# Designing a minibinder against a Cryptosporangium enzyme

Our target is a putative metal-dependent enzyme of the double-stranded beta helix superfamily, from Cryptosporangium.

Target sequence: MRPLSGLRLGAVLQRLVATVDWQARVRYDVDDRWYGRLDAGEFAGGVQVEAWLLSWWPGQRTGLHDHGGSSGAFAVVRGCLREDTVHTPAGELPRLRSRSLRASERRVFGPRHLHEVVNDGVEPAVSIHVYAPRLTTMTRYRWTDFGPEVATVEKAGADW

Starting binder sequence: QEFKVKDPAAIKLAEKVHKDLLAELKKEGQTKAKAEVVELKADNGELFLAVKVIGGPNEDILESFVTDSVELHIDDKKGIYYLIINAN

Predicted complex (target, then binder):
């Protein structure tokens, strides 16, 4: 039996979407955004993947943040989410861009991805998120006329 | 209608990304795999190269194109991979 080829976040994410009974596990919280840790397993090369099940009552959002150098992926499994991302054209100020993801849609992103995820619809949404390496910090940003500015830095173990 | 993107630089960038994807498929031994361009569009300051991939397990190769300036959006229902290319 050959060892697994190199680990990719998309493959981990798809396996979780196919195998996790998220409907039985998810909880919804109208006051505070709910999240629950998933077991992503161990992959070839000892790469540790962090995985989460998230629910989003209408109006819930993350705020603009990064992932402390981790790459990530997420899949919508119920409802619809809006993702706002930051784009900086050469010689120009940063801009926000918005995209919707419905159930059966996924995003894969690199280690310096800045985004906000928002349920701006009228129905609850559910998503599965994976990160590699495991999250250590997340920087939170406020949006200004000159683009994102650091507001706080959160640390794993202390702040989630 | 034809692809709506008219900017020659954007077309050239999309063609380079598509050519690089085909080269990676060949390099990884996916000689029967096809990555067919089904749409090229610009929206909200981004260039979307939509590909349908036929033959073989190709998502790992598509994921290898994710950088600070290239993102991947996947519509599993349509079987379409969108390489989202930022011009920075």

Every structure here, and every verdict on whether a replacement strengthens, weakens or maintains binding, is computed rather than measured.

## The second helix and the paired strands

Trial 1 makes three replacements in the starting binder, our first incumbent: E63A, D68R and D75W. The result is a large predicted loss. In the incumbent, Glu63 on the second helix hydrogen-bonds to the target backbone at Leu9 and Gly10, loop residue Asp68 pairs with target Arg112, and Asp75 lies against target Glu105. Alanine cannot make those hydrogen bonds, and arginine would face another positive charge. Both may matter, but the variant cannot be placed reliably on the target.

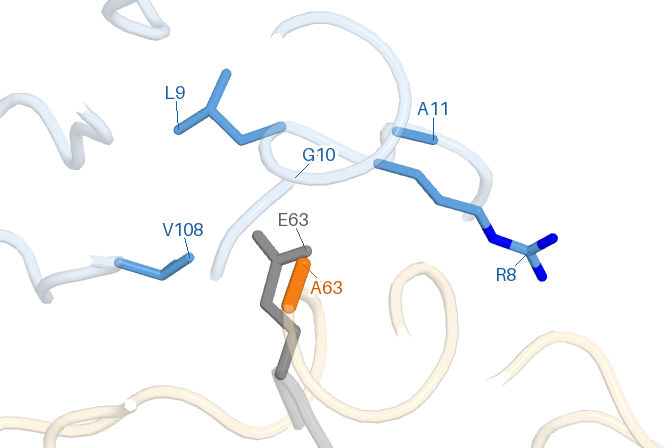
E63A beside target Arg8, Leu9 and Gly10, with the old side chain gray, the new one orange and target residues blue. These views use one predicted model apiece and draw its polar contacts as dashes; the text follows the consensus of the predictions, so the two can differ.

Trial 2, with E63R, S64T and D68E, is predicted to bind much worse. The binder shifts, and Thr64 meets target Pro3 and Leu4. Glu68 keeps the salt bridge to target Arg112, but Arg63 finds no lasting partner. Backbone NH groups need a hydrogen-bond acceptor, which makes the missing glutamate at 63 a plausible cause.

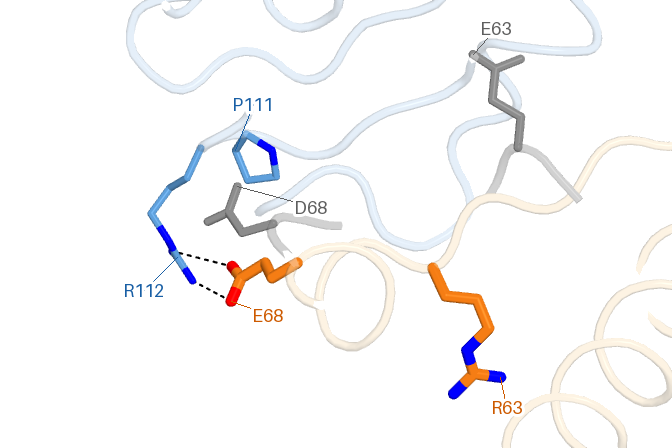
E63R and D68E with target Pro111 and Arg112, the old binder overlaid on the new pose.

Trial 3 combines E46Q, L72H and I74L, and is predicted to be highly deleterious. Leu72 and Ile74, on the binder's third strand, normally pair backbone to backbone with target Val108 and Arg106, while Glu46 bridges to target Arg97 and Arg99. No trustworthy pose emerges, so we cannot separate disturbed strand packing from lost charge.

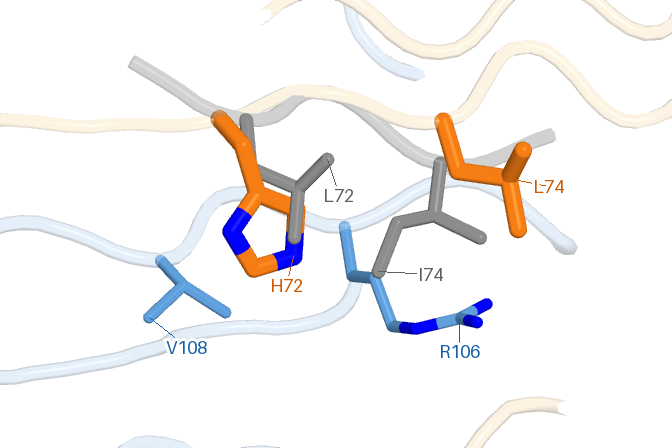
I74L and L72H opposite target Arg106 and Val108.

## The C-terminus

Trial 4 tests N88S alone, and it is predicted to be neutral. The binder's last residue gives up hydrogen bonds to target His87 and the backbone of Thr88, and serine forms nothing lasting in their place. Those bonds seem to be worth little, perhaps because chain ends are mobile. We keep the incumbent.

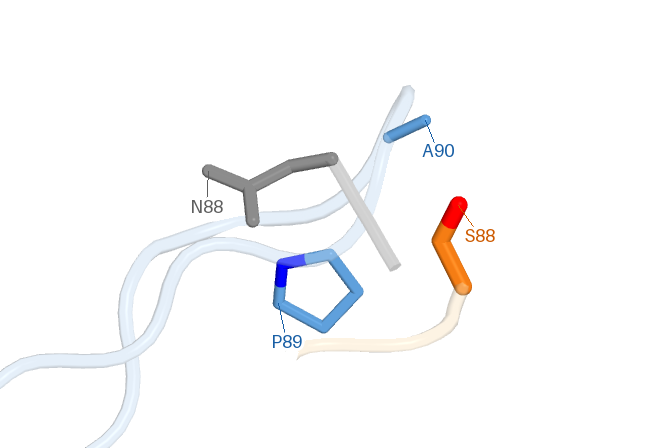
N88S near target Pro89 and Ala90, the old binder overlaid on the new pose.

## The third strand and its neighbours

In trial 5, V66H, D68Q and I74D give a large predicted loss. Val66 ordinarily rests on target Val108 and Phe109, and Ile74 on target Arg106. Both nonpolar side chains become polar, and the charge facing target Arg112 disappears. Any of these could hurt, and there is no dependable complex to inspect.

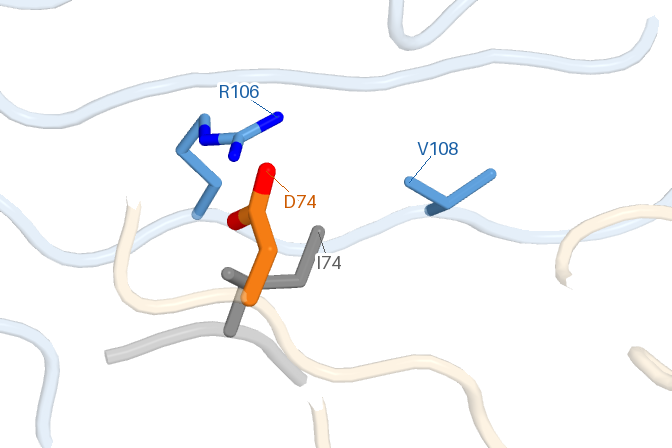
I74D with target Arg106 and Val108, the variant overlaid on the earlier pose.

Trial 6, H73S, is predicted to be harmful. The binder's histidine touches target Leu101, Glu105 and Arg107, hydrogen-bonding to the last two. Serine only lies against Arg107, so it is probably too short to span this surface.

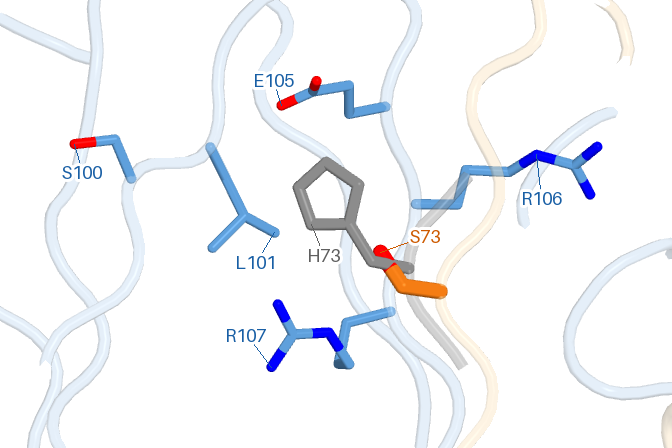
H73S facing target Leu101, Glu105 and Arg107.

With L72M, D76R and K77Q, trial 7 is predicted to bind far worse, and its placement is uncertain. In the incumbent, Leu72 covers target Val108, Lys77 touches target Ser104, and Asp76 forms a salt bridge with target Arg106. Arginine at 76 could turn that attraction into repulsion, although the other replacements may contribute.

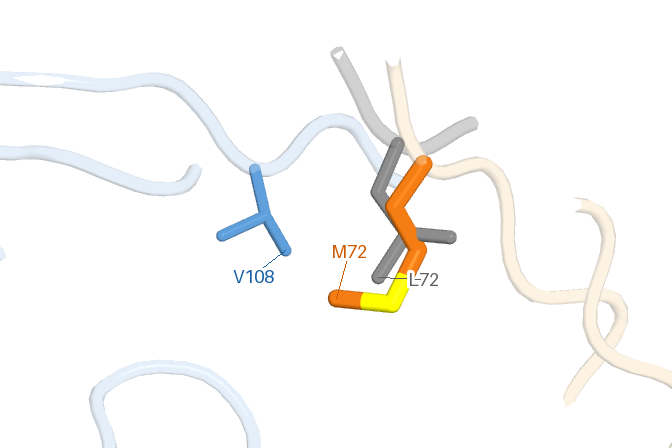
L72M at target Val108, the variant overlaid on the earlier pose.

Trial 8 brings E63M, D68E and D76N, for a large predicted loss. Met63 touches target Gly10 and Val108 but lacks glutamate's hydrogen bonds to the backbone. Asn76 reduces the salt bridge with target Arg106 to a hydrogen bond, while Glu68 keeps its partner. Filling the space, it seems, does not make up for losing these acids.

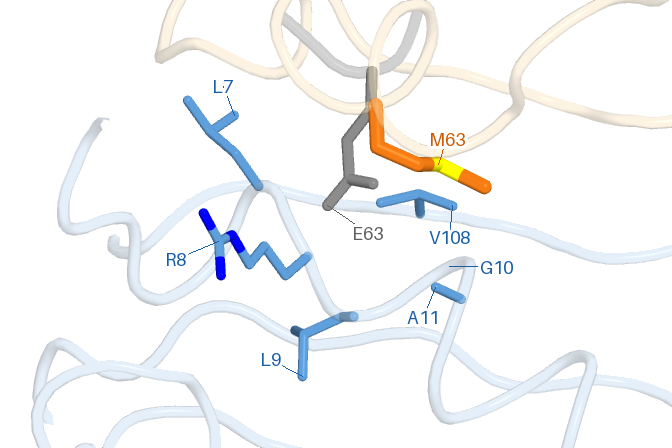
E63M among target Arg8, Leu9, Gly10 and Val108.

In trial 9, E59T, V66H and K77N are predicted to be deleterious. Thr59 drops a salt bridge to target Arg106, His66 keeps target Val108 but loses Phe109, and Asn77 only grazes target Ser104. A new salt bridge from binder Glu28 to target Arg8 apparently fails to compensate.

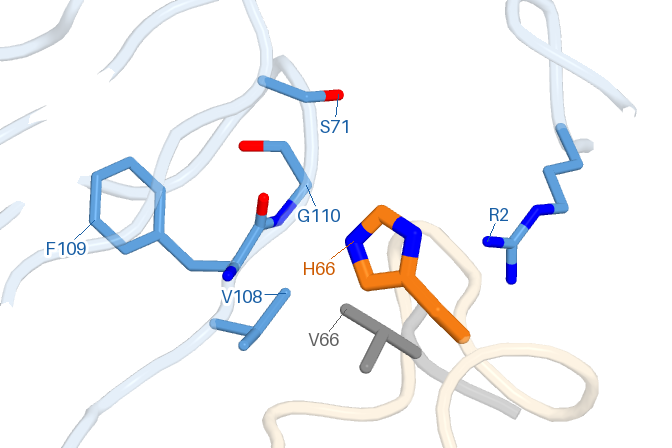
V66H beside target Val108, Phe109 and Gly110.

Trial 10 makes just one replacement, I74W, and the predicted loss is large. Tryptophan retains both the backbone pairing and the packing with target Arg106, so the contacts do not explain the result. Its ring may simply be too bulky here.

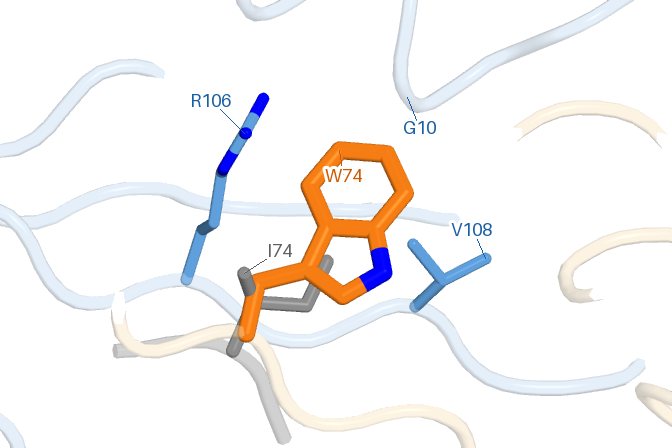
I74W with target Gly10, Arg106 and Val108.

Trial 11 introduces E46W, E71K and K77A, which together are predicted to be very harmful. Glu46 had salt bridges to target Arg97 and Arg99, and Glu71 to target Arg99. Trp46 and Lys71 still touch the target, but those bridges vanish, and Ala77 hardly reaches target Ser104. This arginine-rich surface probably disfavors a more positive binder.

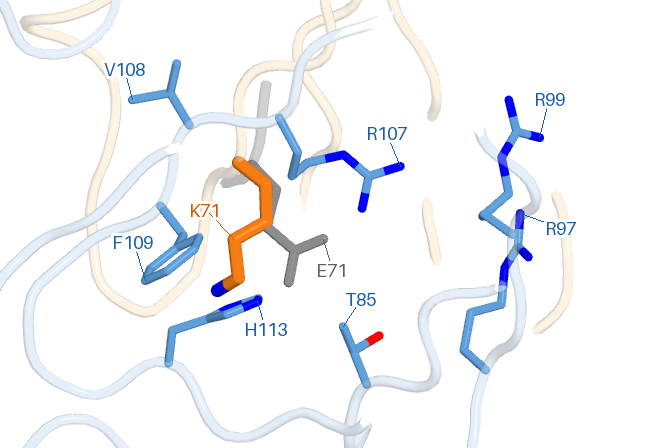
E71K near target Arg99, Arg107 and His113.

For trial 12, D68E, D76H and I84V produce a large predicted loss. Glu68 again holds target Arg112. His76 keeps its backbone bond to target Ser104 but loses the salt bridge to Arg106, and the shorter Val84 only brushes target Arg99. Suspicion falls on removing Asp76, though that change is not isolated.

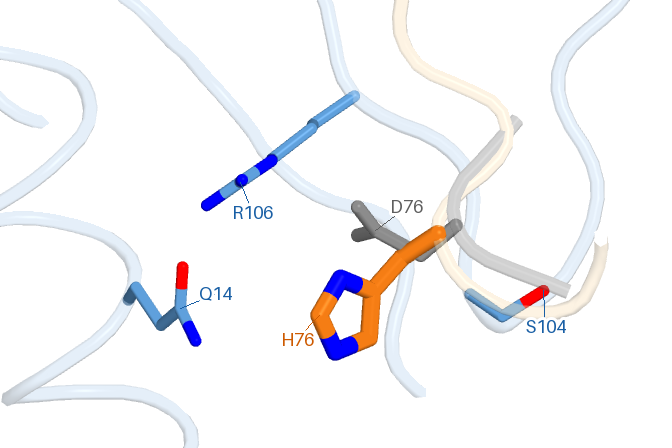
D76H with target Gln14, Ser104 and Arg106.

Trial 13, carrying D60L, H73D and I74Q, is predicted to bind much worse. With no credible pose, we reason from the incumbent, where Asp60 contacts target Arg8 and His73 hydrogen-bonds to target Glu105. Aspartate at 73 might repel that glutamate, and glutamine at 74 would make a packing position polar.

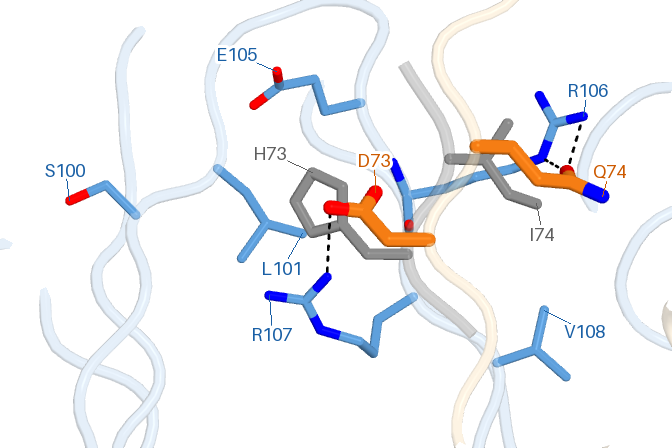
H73D and I74Q across from target Glu105, Arg106 and Arg107.

Trial 14 uses E46R, E71R and L72Y, and is predicted to be strongly deleterious. Two binder acids that paired with target arginines become arginines themselves, and a larger ring replaces the leucine on target Val108. Repulsion and crowding are reasonable guesses, since the binder has no well-defined position.

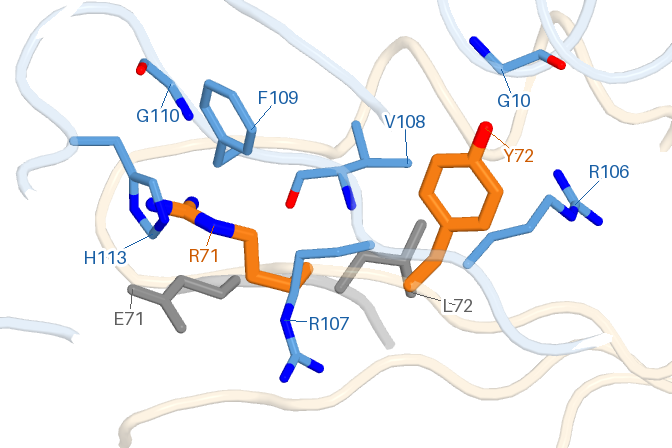
E71R and L72Y with target Arg107, Val108 and His113, the variant overlaid on the earlier pose.

## The fourth strand

Trial 15 is I84D, and it yields a large predicted gain. Isoleucine, on the binder's fourth strand, merely leaned against target Arg99. Aspartate forms salt bridges with both Arg99 and Arg107 of the target. Nearby contacts also rearrange, but the likeliest explanation is that a carboxylate suits two neighbouring positive charges better than a hydrocarbon does. This design becomes the incumbent, and we carry I84D forward.

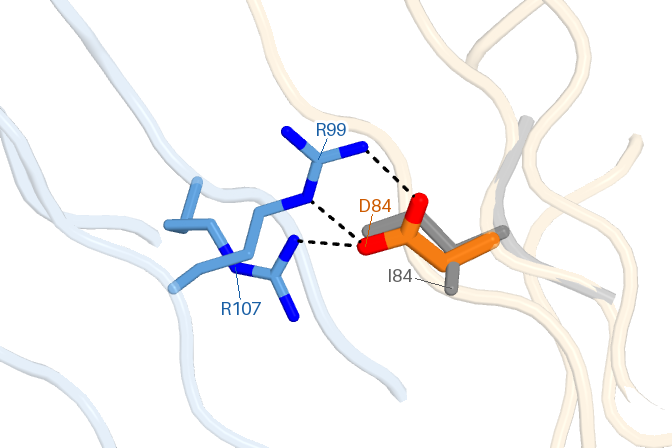
I84D with target Arg99 and Arg107.

## Around the rim of the interface

Trial 16 adds F65T and is predicted to bind far worse than the new incumbent. Neither side chain has a persistent contact with the target, so direct contacts offer no explanation. Phenylalanine may support the binder's own fold and position its second helix. We retain Phe65.

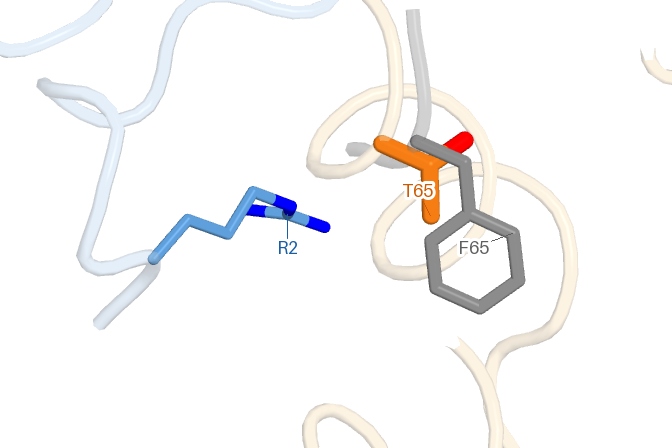
F65T shown with target Arg2.

In trial 17, D43Y is predicted to be harmless, with no clear benefit. This binder loop residue trades a salt bridge with target Arg95 for packing against it, and binder Asn44 gains a hydrogen bond to target Glu92. The exchanges appear to balance, and the incumbent stays.

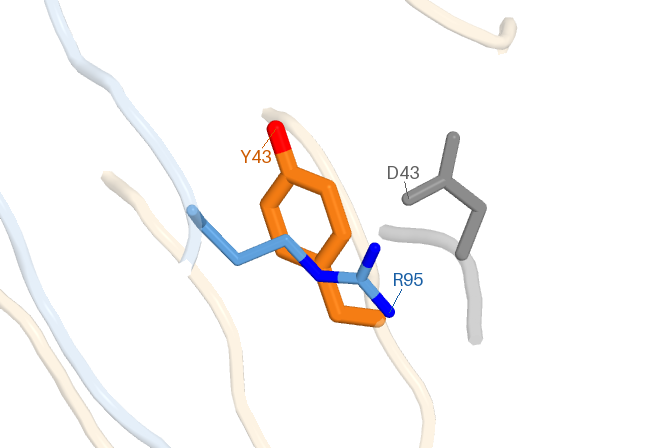
D43Y beside target Arg95.

Trial 18 combines P8K, G55D and E71T, and is predicted to be beneficial. Positions 8, in the binder's first helix, and 55, in a loop, have no lasting target contact before or after. In the incumbent, Glu71 forms a salt bridge with target Arg107; Thr71 hydrogen-bonds to it instead and still touches target Phe109. Meanwhile, binder Asp43 gains backbone pairing with target Ser98. With Asp84 serving that arginine, a second acid may be unnecessary, but we cannot credit any single replacement. All three are kept.

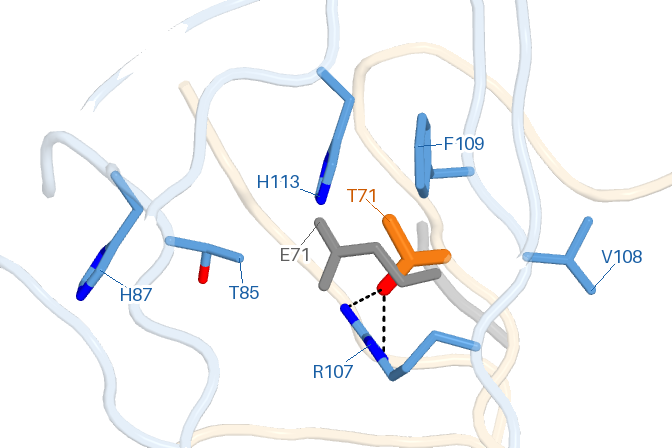
E71T among target Arg107, Phe109 and His113.

## The interface as a whole

The best design carries P8K, G55D, E71T and I84D. It is predicted to bind far better than the starting binder, and its interface is modelled with confidence.

Final binder sequence: QEFKVKDKAAIKLAEKVHKDLLAELKKEGQTKAKAEVVELKADNGELFLAVKVIDGPNEDILESFVTDSVTLHIDDKKGIYYLDINAN

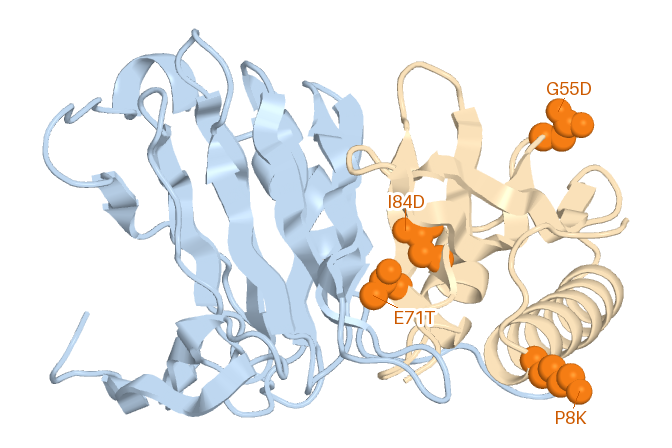
The final complex, with the target pale blue, the binder pale orange and side chains that differ from the start as orange spheres.

So what does this target want? The predictions favor a binder strand and adjoining loop whose backbone pairs with target Val108, Arg106 and Ser104, through binder positions 72, 74 and 76. Single replacements support histidine over serine at 73 and isoleucine over tryptophan at 74. Nonpolar Leu72 and Val66 cover target Val108 and Phe109, although we only see them replaced in combinations.

Around that strand, the predictions favor acids facing the target's arginines. The clearest case is binder Asp84, against target Arg99 and Arg107. Combined replacements also suggest keeping binder acids at 46, 59, 68 and 76, along with Glu63 for the target backbone at Leu9 and Gly10. With Asp84 present, position 71 can hold a small, neutral hydrogen-bonding residue. Position 88 tolerates serine, and 43 tolerates tyrosine in the design where it is tested.

The predictions argue against placing positive charges opposite those arginines, shortening the binder's His73 to serine or putting a bulky ring at 74. They also favor keeping Phe65, which matters to modelled binding even without a lasting contact with the target.